Q: What chemical problem does this site pose for a binder?

A: The target is the probable glycine cleavage system H protein of Thermococcus gammatolerans, and the site mixes acidic side chains with small nonpolar ones and a tyrosine. Carboxylates are costly to take out of water, so a binder has to cover the nonpolar surface while giving the charges partners or leaving them exposed. Every structure and binding effect discussed here is computed, not measured.

Q: The target's sequence is MIEVGEYKVKEGLYYTKDHEWAKVLDDGTVLVGITDYAQKELGDLAYVELPEVGKEVNKGDVLCEIESVKAVSEVYAPVSGEVIEVNEALEDSPELLNEDPYENWIAKLKPSNLDEELKELMDAEAYAKYLESL

The starting design, a 75-residue helical minibinder, is GNGPVLSEKELRRAKNYIRLLAKRIPTLDPEIIVERVLYRLETESRFFRKLGISRSRLVAIIREVVEEEIERRRQ

A model of the two together, with the target as the first chain:
């Protein structure tokens, strides 16, 4: 775990500039979530509009929306793929994203262009440096 | 017309959302809290927009939660 001021950055993940993370699993599927920075900036989460299983997205498309006490925000797809599973616990307990955003993934993707698209993402050290520049 | 009937789960989620918003409004005037919560939910929330409930039903739910919050503050 890397720390940037009050923000935590988990090692072993890929990151976007929009504060999403991607975890590549051993079976080649990808978990997607929001970072500790994102959840702290959003404040208390009130609602997660989970994507439909079967939804196809391109990298950078809106994957889903989340609503906090401060704002409504989009979660952008870090890689292209198909949504094959969603974390249904977030429907009743959106505050899990505040408690541990790295343990509480939002959606699982079957990626369609993973090797190329990972090259465009930051690793934990690069994301930590990006946070320092904000 | 009549809006859809909320499931028990949908109603719980709606009340929890309203409670989070109401807690951030630091007045004991229930009409101010109701007005601000209603404005936020009608203009910004996709959750409440998708519920499709009538405005009068939404206001009734907001008032119930706001009354609970004011009672909590008074101790």
């Amino acid at each position: 775990m890397i720390e940037v001021g009050e923000y935590k950055v988990k090692e072993g993940l890929y990151y976007t500039k929009d504060h999403e993370w991607a975890k590549v699993l051993d079976d080649g599927t990808v978990l997607v979530g929001i970072t500790d920075y994102a959840q702290k900036e959003l404040g208390d989460l009130a609602y997660v509009e989970l994507p439909e299983v079967g939804k196809e997205v391109n990298k950078g498309d809106v994957l889903c929306e989340i609503e906090s006490v401060k704002a409504v925000s989009e979660v952008y797809a870090p890689v292209s793929g198909e949504v094959i599973e969603v974390n249904e616990a977030l429907e009743d307990s959106p505050e899990l994203l505040n408690e541990d955003p790295y343990e509480n993934w939002i959606a699982k993707l079957k990626p369609s262009n993973l090797d190329e698209e990972l090259k465009e993402l930051m690793d934990a050290e690069a994301y930590a440096k990006y946070l320092e520049s904000l | 017309g009549n809006g859809p009937v909320l499931s028990e789960k949908e109603l719980r989620r709606a009340k929890n959302y309203i409670r989070l918003l109401a807690k951030r409004i630091p007045t004991l005037d229930p009409e101010i809290i109701v007005e601000r919560v209603l404005y936020r939910l009608e203009t910004e929330s996709r959750f409440f927009r998708k519920l499709g409930i009538s405005r009068s039903r939404l206001v009734a739910i907001i008032r119930e939660v706001v009354e609970e919050e004011i009672e909590r503050r008074r101790q």

How does the first variant, Y17H with R40L, fare?

A: It is a far poorer predicted binder. In the starting design, Y17 on the binder's helix 1 lies against the target's A46, Y47 and E67 and hydrogen bonds to E67. R40, on helix 2, hydrogen bonds to the target's backbone at S68 and V69. Histidine is shorter than tyrosine, and leucine's side chain cannot donate a hydrogen bond. The variant has no reliable placement on the target, and either loss could be responsible.

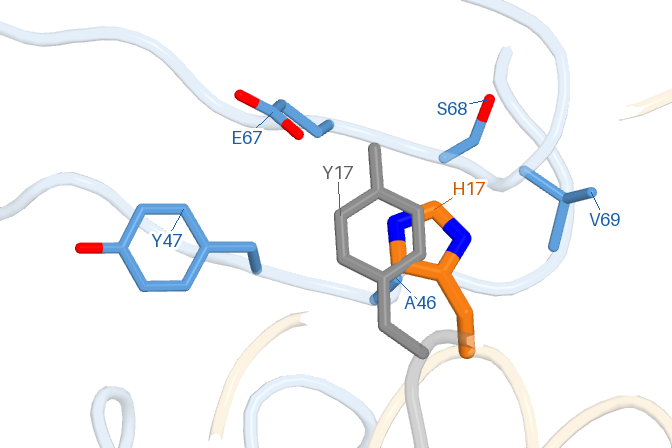
Y17H beside the target's A46, Y47 and E67, with the old side chain gray, the new one orange and target residues blue. Here and below, any dashes link polar atoms that lie close in one sampled model; the text goes by what most predictions agree on, which may be fewer bonds.

Q: What about E44Y with F47M?

A: The pair is predicted to be tolerated, with no real gain, so the starting design remains the running best. Binder position 44, on helix 2, only grazes the target's E67 and V72 with either side chain. On helix 3, methionine keeps phenylalanine's contact with the target's Y47 and its backbone hydrogen bond to E67, suggesting that a ring is optional there. The binder's R40 loses its bond to V69.

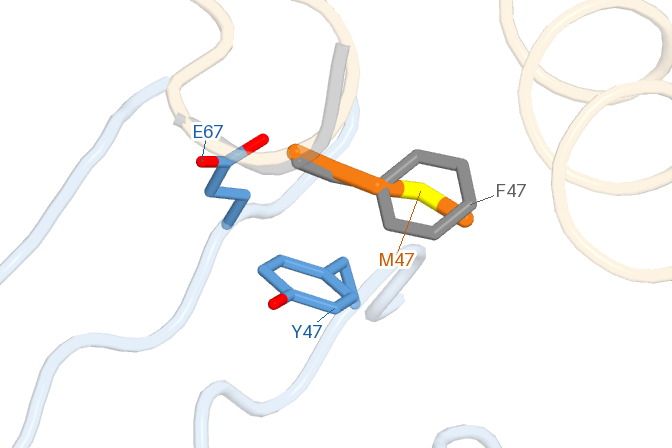
F47M with the target's Y47 and E67.

Q: And Y17N with F47L?

A: These are predicted to be severely damaging, and the binding geometry becomes uncertain. Asparagine can hydrogen bond but lacks tyrosine's reach and broad face, while leucine changes the shape presented to the target's Y47. Their effects cannot be separated.

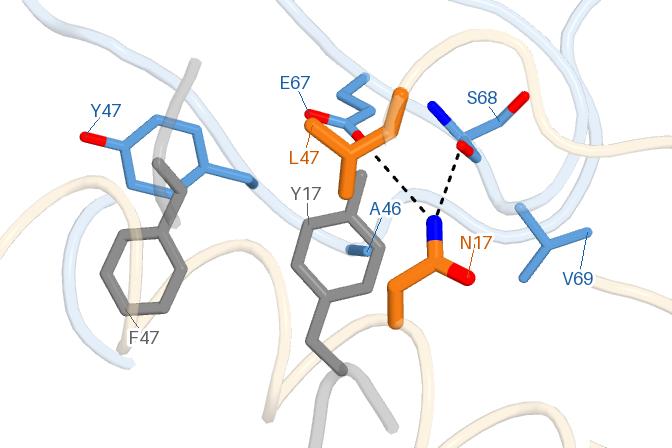
Y17N and F47L near the target's A46, Y47 and E67.

Q: How does Y17I with E44N do?

A: Again the variant is a much poorer predicted binder, with no dependable docking. Isoleucine is nonpolar but has no hydroxyl to offer the target's E67. Since the binder's E44 hardly reaches the target, losing tyrosine is the likelier cause.

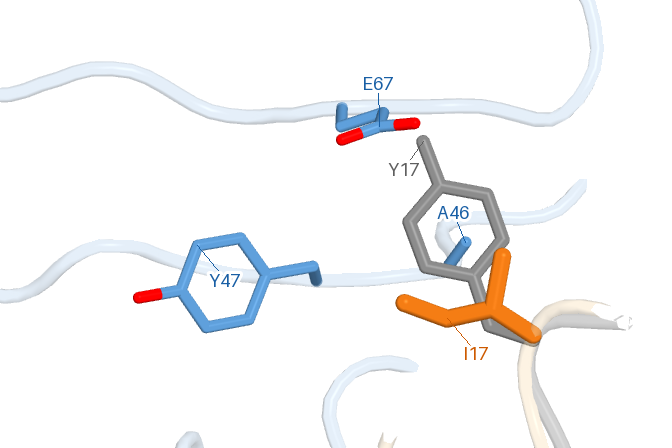
Y17I with the target's A46, Y47 and E67.

Q: What happens with R12M and Y17H?

A: Together they are predicted to be very damaging. Methionine cannot make the salt bridge from the binder's R12, on helix 1, to the target's D92, and no trustworthy complex emerges. Y17H has now fared badly with different partners, which casts suspicion on the histidine.

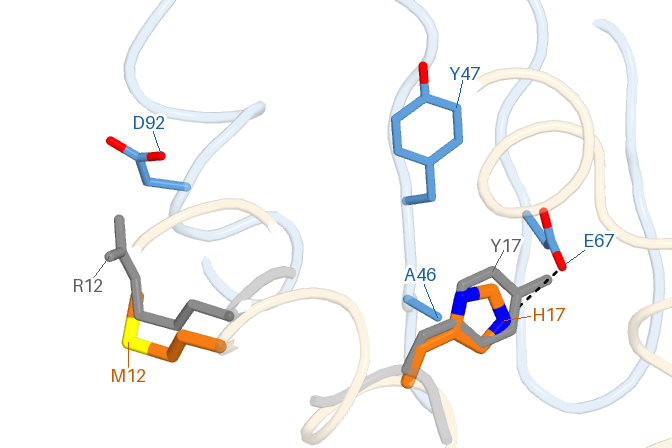
Y17H and R12M near the target's Y47, E67 and D92.

Q: And R46Q alone?

A: This replacement is predicted to be severely damaging. The binder's R46, on helix 3, forms salt bridges with the target's E49 and E65, rests against E65, and hydrogen bonds to E67 through its backbone. Glutamine is shorter and neutral, and the variant cannot be placed with confidence. This acidic patch probably needs arginine's charge and reach.

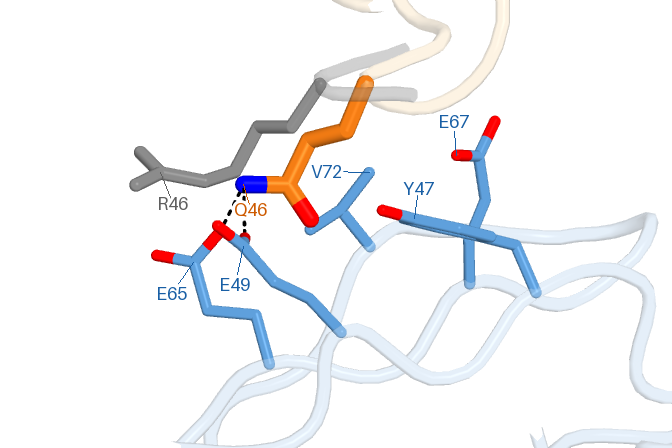
R46Q with the target's E49, E65 and E67.

Q: What does R13I do?

A: It is predicted to be advantageous and becomes the running best. R13, on helix 1, has salt bridges to the target's E91 and D92, and also lies against E91 and hydrogen bonds to its backbone. Isoleucine merely brushes the target's Y47 and E91, while the binder's K9 settles against E91. These contacts do not readily explain the gain, though exposed salt bridges may be worth little when neighboring basic residues can serve the same acids.

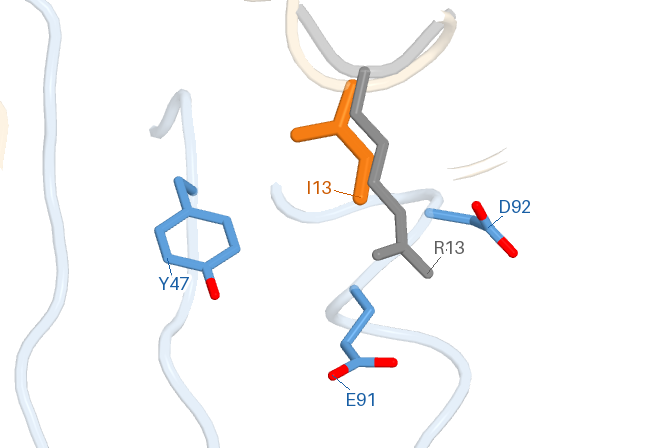
R13I with the target's Y47, E91 and D92.

Q: How about K9R with E35D?

A: Both together are predicted to be tolerated, leaving the running best unchanged. On helix 1, arginine keeps lysine's salt bridge to the target's E91 and shifts its close contact from E91 to D92, so either positive side chain seems to serve. Binder position 35, on helix 2, has no lasting target contact before or after.

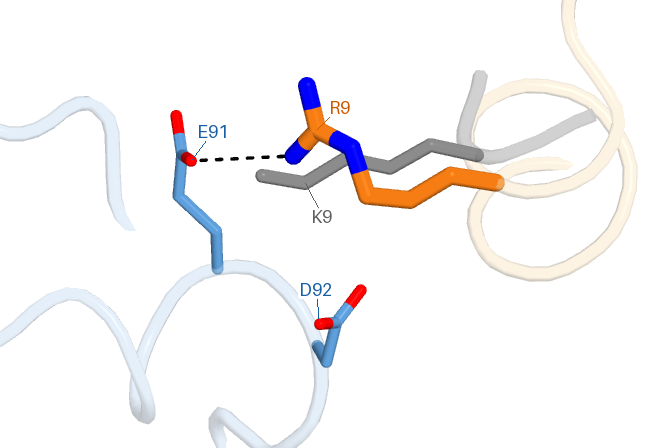
K9R with the target's E91 and D92.

Q: And K9M with Y17L?

A: The result is a far poorer predicted binder, without a credible position on the target. Methionine gives up the charge that pairs with the target's E91, and leucine offers neither a ring for the surface around A46 and Y47 nor a donor for E67.

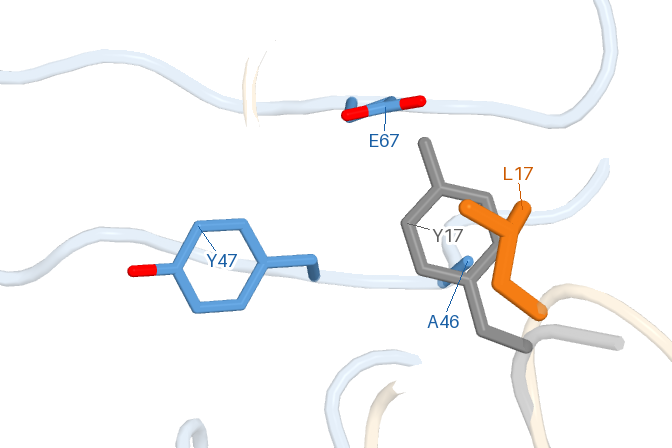
Y17L with the target's A46, Y47 and E67.

Q: What comes of K9D with R46H?

A: This combination is predicted to be damaging. Aspartate loses the salt bridge to the target's E91 and puts a negative charge near D92. Histidine hydrogen bonds to the target's E65 and keeps the backbone bond to E67, but arginine's salt bridges disappear. Both replacements plausibly worsen the charge match, although the setback is smaller than with R46Q.

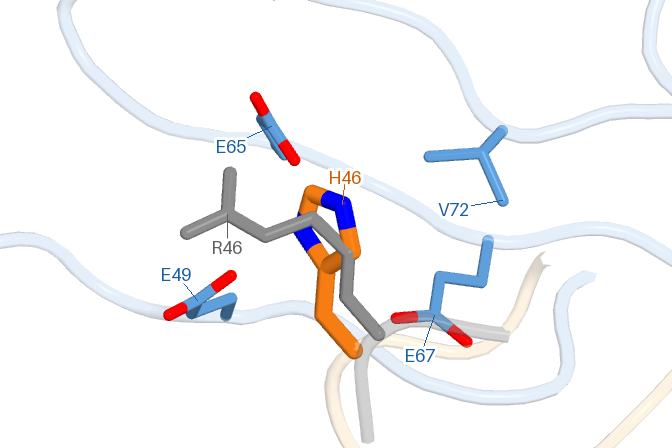
R46H with the target's E49, E65 and E67.

Q: How does R24N fare?

A: It gives a poorer predicted binder. R24, on the binder's helix 1, rests on the target's V69, presumably through its long hydrocarbon stretch. In this variant the shorter asparagine only skims D44 and V69, so contact is lost with little in return.

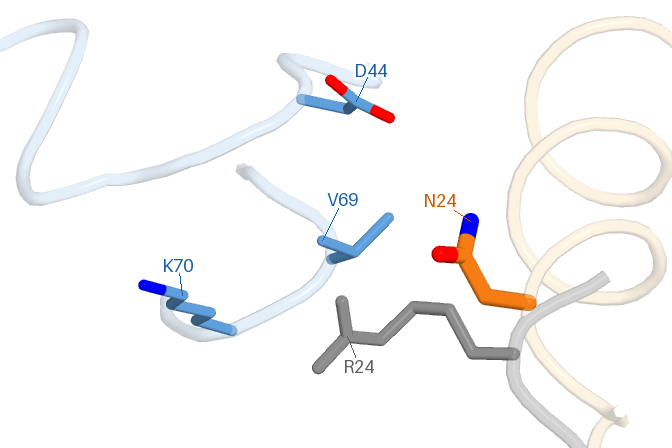
R24N with the target's D44, V69 and K70.

Q: And L20E with R24Y?

A: They are predicted to be highly damaging, and the complex is no longer well defined. L20, on helix 1, covers the target's A46. Glutamate would bring a charge to that nonpolar spot, close to the target's acidic D44. A rigid tyrosine may also fit against V69 less well than arginine does.

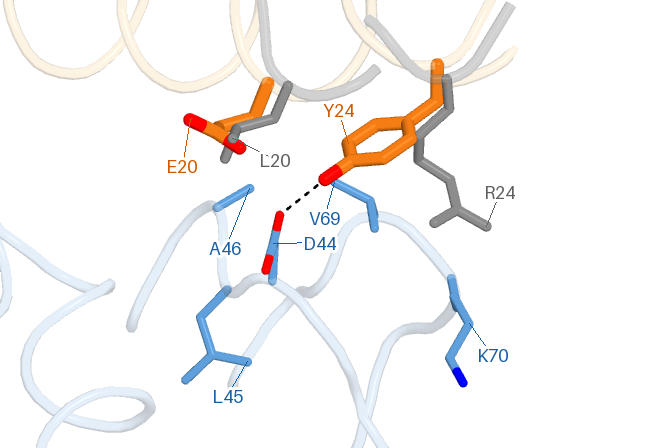
L20E and R24Y near the target's D44, A46 and V69.

Q: What about L20F with K50R?

A: This variant is a poorer predicted binder. Phenylalanine spreads beyond the target's A46 to D44, L45 and V69, but the binder's L21 and R24 lose their hold on V69, with R24 forming a salt bridge to D44 instead. On helix 3, R50 preserves lysine's salt bridge to the target's E49. The likelier culprit is the large ring crowding out its neighbors.

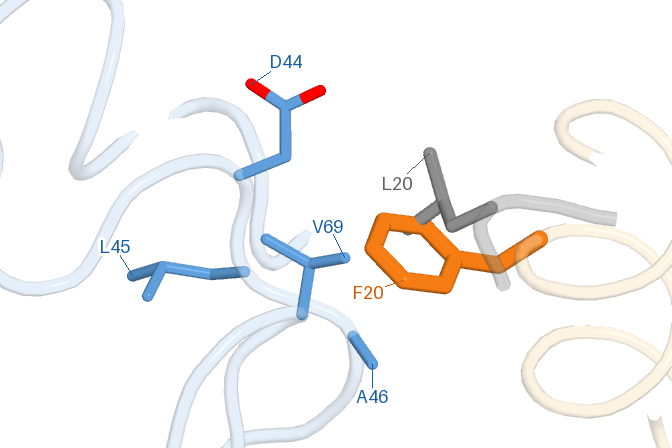
L20F with the target's D44, L45, A46 and V69.

Q: And L20V?

A: Valine is predicted to be advantageous and joins I13 in the running best. It touches the target's A46 just as leucine does, so the contacts leave the gain unexplained. A compact nonpolar group may simply fit this space more easily.

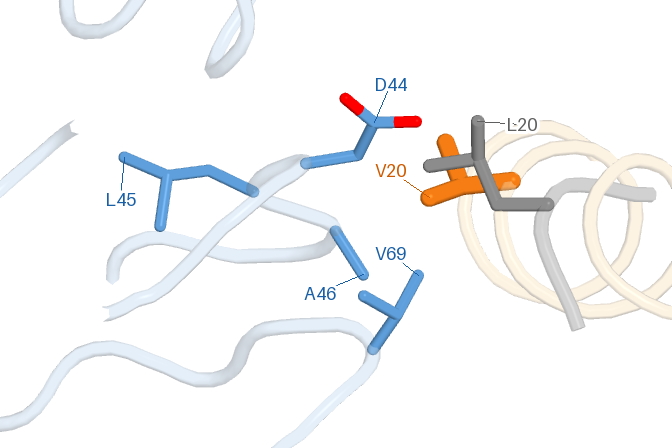
L20V with the target's D44, L45, A46 and V69.

Q: What happens when R24N is combined with I32A?

A: The variant is a better predicted binder, and both replacements carry forward. Asparagine now hydrogen bonds to the target's D44 while keeping the contact arginine has with V69. Binder position 32, on helix 2, makes no persistent target contact with either side chain. The earlier R24N variant has L20 and I32, so V20, A32 or both may help asparagine settle differently here.

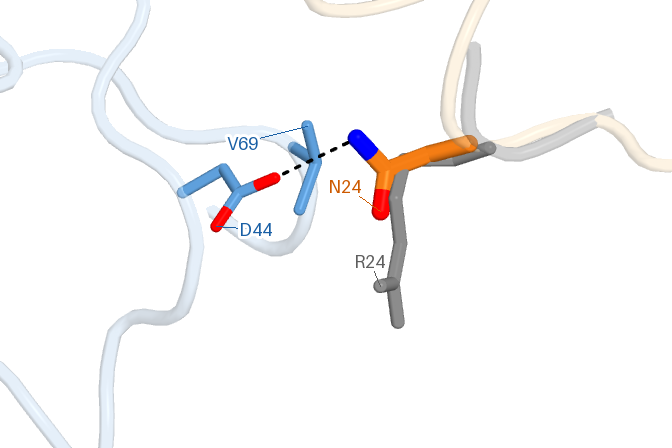
R24N with the target's D44 and V69.

Q: How do E44M and F47H do together?

A: They are predicted to be advantageous, giving a new running best. Histidine retains phenylalanine's contact with the target's Y47 and the backbone bond to E67, and adds a hydrogen bond to Y47. Methionine lightly touches the target's K70, A71 and V72, where glutamate only grazes V72, and removes a negative charge near an acidic surface. Either could supply the gain.

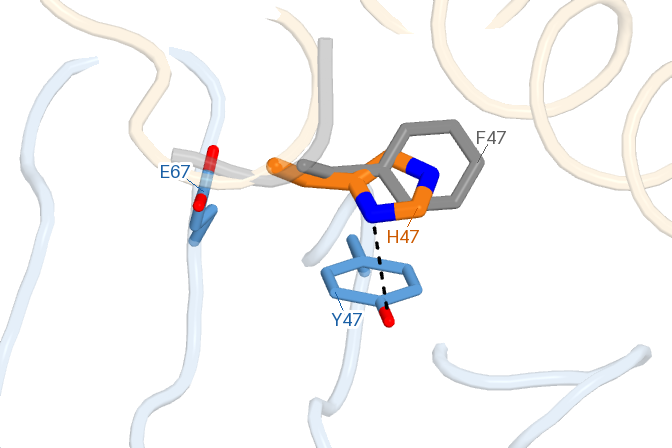
F47H with the target's Y47 and E67.

Q: And N24V with R46A?

A: That pair is predicted to be severely damaging. Valine still meets the target's V69 but cannot hydrogen bond to D44. In the running best, R46 lies along the target's E65 and V72 and forms salt bridges with E65 and E74, whereas alanine keeps only the backbone bond to E67. Given R46Q, losing arginine probably accounts for much of the drop.

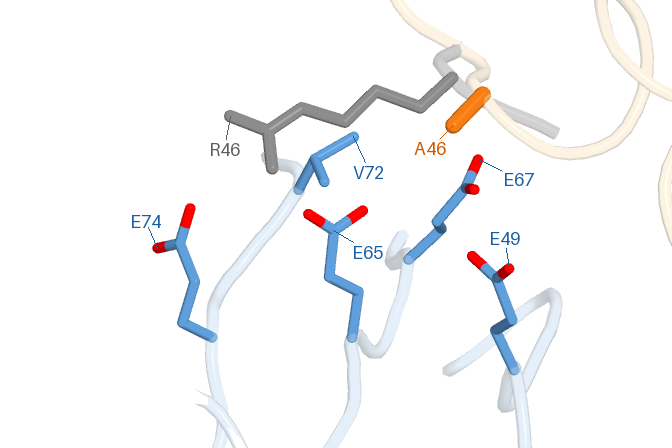
R46A with the target's E65, E67, V72 and E74.

Q: What does R40Q do?

A: It is predicted to be tolerated, and the running best keeps arginine. Glutamine holds the hydrogen bond to the target's V69 backbone but loses the one to S68, while the binder's M44 comes to rest on the target's K70. A neutral donor appears sufficient here.

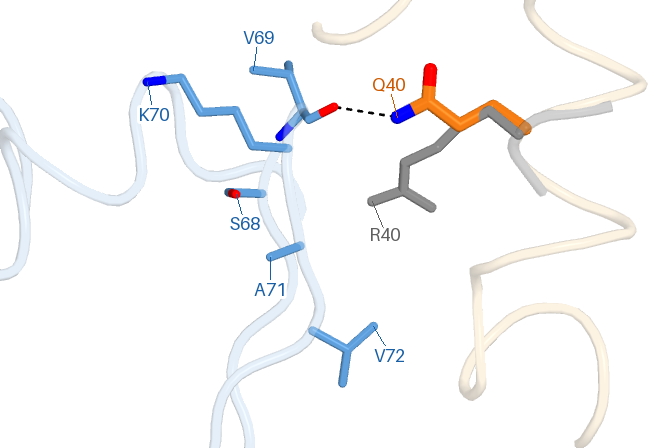
R40Q with the target's S68, V69 and K70.

Q: And Y17R with L21G?

A: This is a far poorer predicted binder, with no reliable binding geometry. Arginine could in principle pair with the target's E67, but it lacks tyrosine's aromatic ring. Glycine removes the binder's L21 contact with the target's V69 and may loosen helix 1, so the blame cannot be assigned.

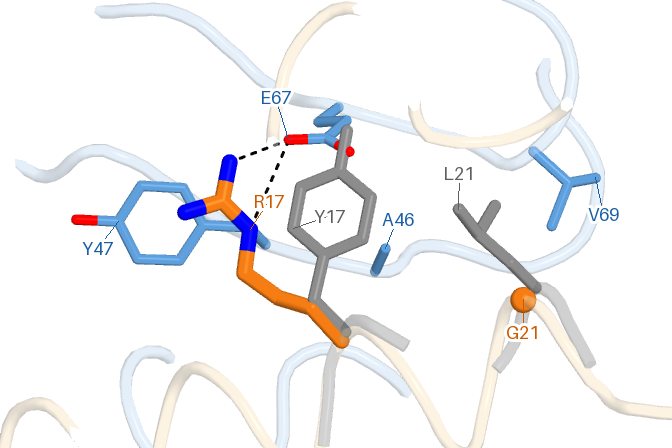
Y17R and L21G near the target's A46, Y47, E67 and V69.

Q: Which design is best overall?

A: The one carrying R13I, L20V, R24N, I32A, E44M and F47H. It is a far better predicted binder than the start, and its interface is modelled with confidence. Its sequence is GNGPVLSEKELRIAKNYIRVLAKNIPTLDPEAIVERVLYRLETMSRHFRKLGISRSRLVAIIREVVEEEIERRRQ

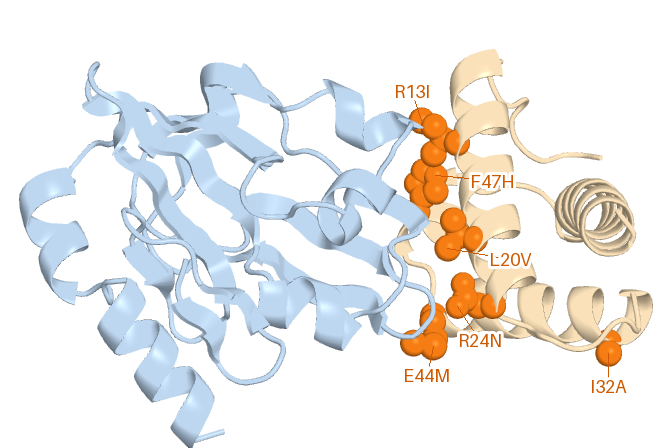
The final complex, with the target pale blue, the binder pale orange and the side chains that differ from the start as orange spheres.

Q: What does this target want from a binder?

A: The predictions favor a tyrosine at binder position 17, covering the target's A46 and Y47 and hydrogen bonding to E67. Every variant lacking it fares far worse, although each also carries another replacement. They also favor arginine at 46, facing the target's E65 and E74. The target's E67 takes further hydrogen bonds from the binder's S45 and the backbone at 46 and 47.

Around that core, the favored binder has isoleucine at 13 against the target's Y47, a compact valine at 20 over A46, and leucine at 21 on V69. Histidine at 47 suits the target's Y47, at least alongside M44, and asparagine at 24 suits D44 in the company of V20 and A32. Position 40 appears to want a hydrogen bond donor, and positive residues at 9, 12 and 50 meet the target's E91, D92 and E49.

The predictions argue against replacing the binder's Y17 or R46, and more tentatively against acids at 9 or 20 and a bulky ring at 20. Extra contacts do not guarantee better predicted binding, and a replacement that is damaging in one setting can belong to a better design in another.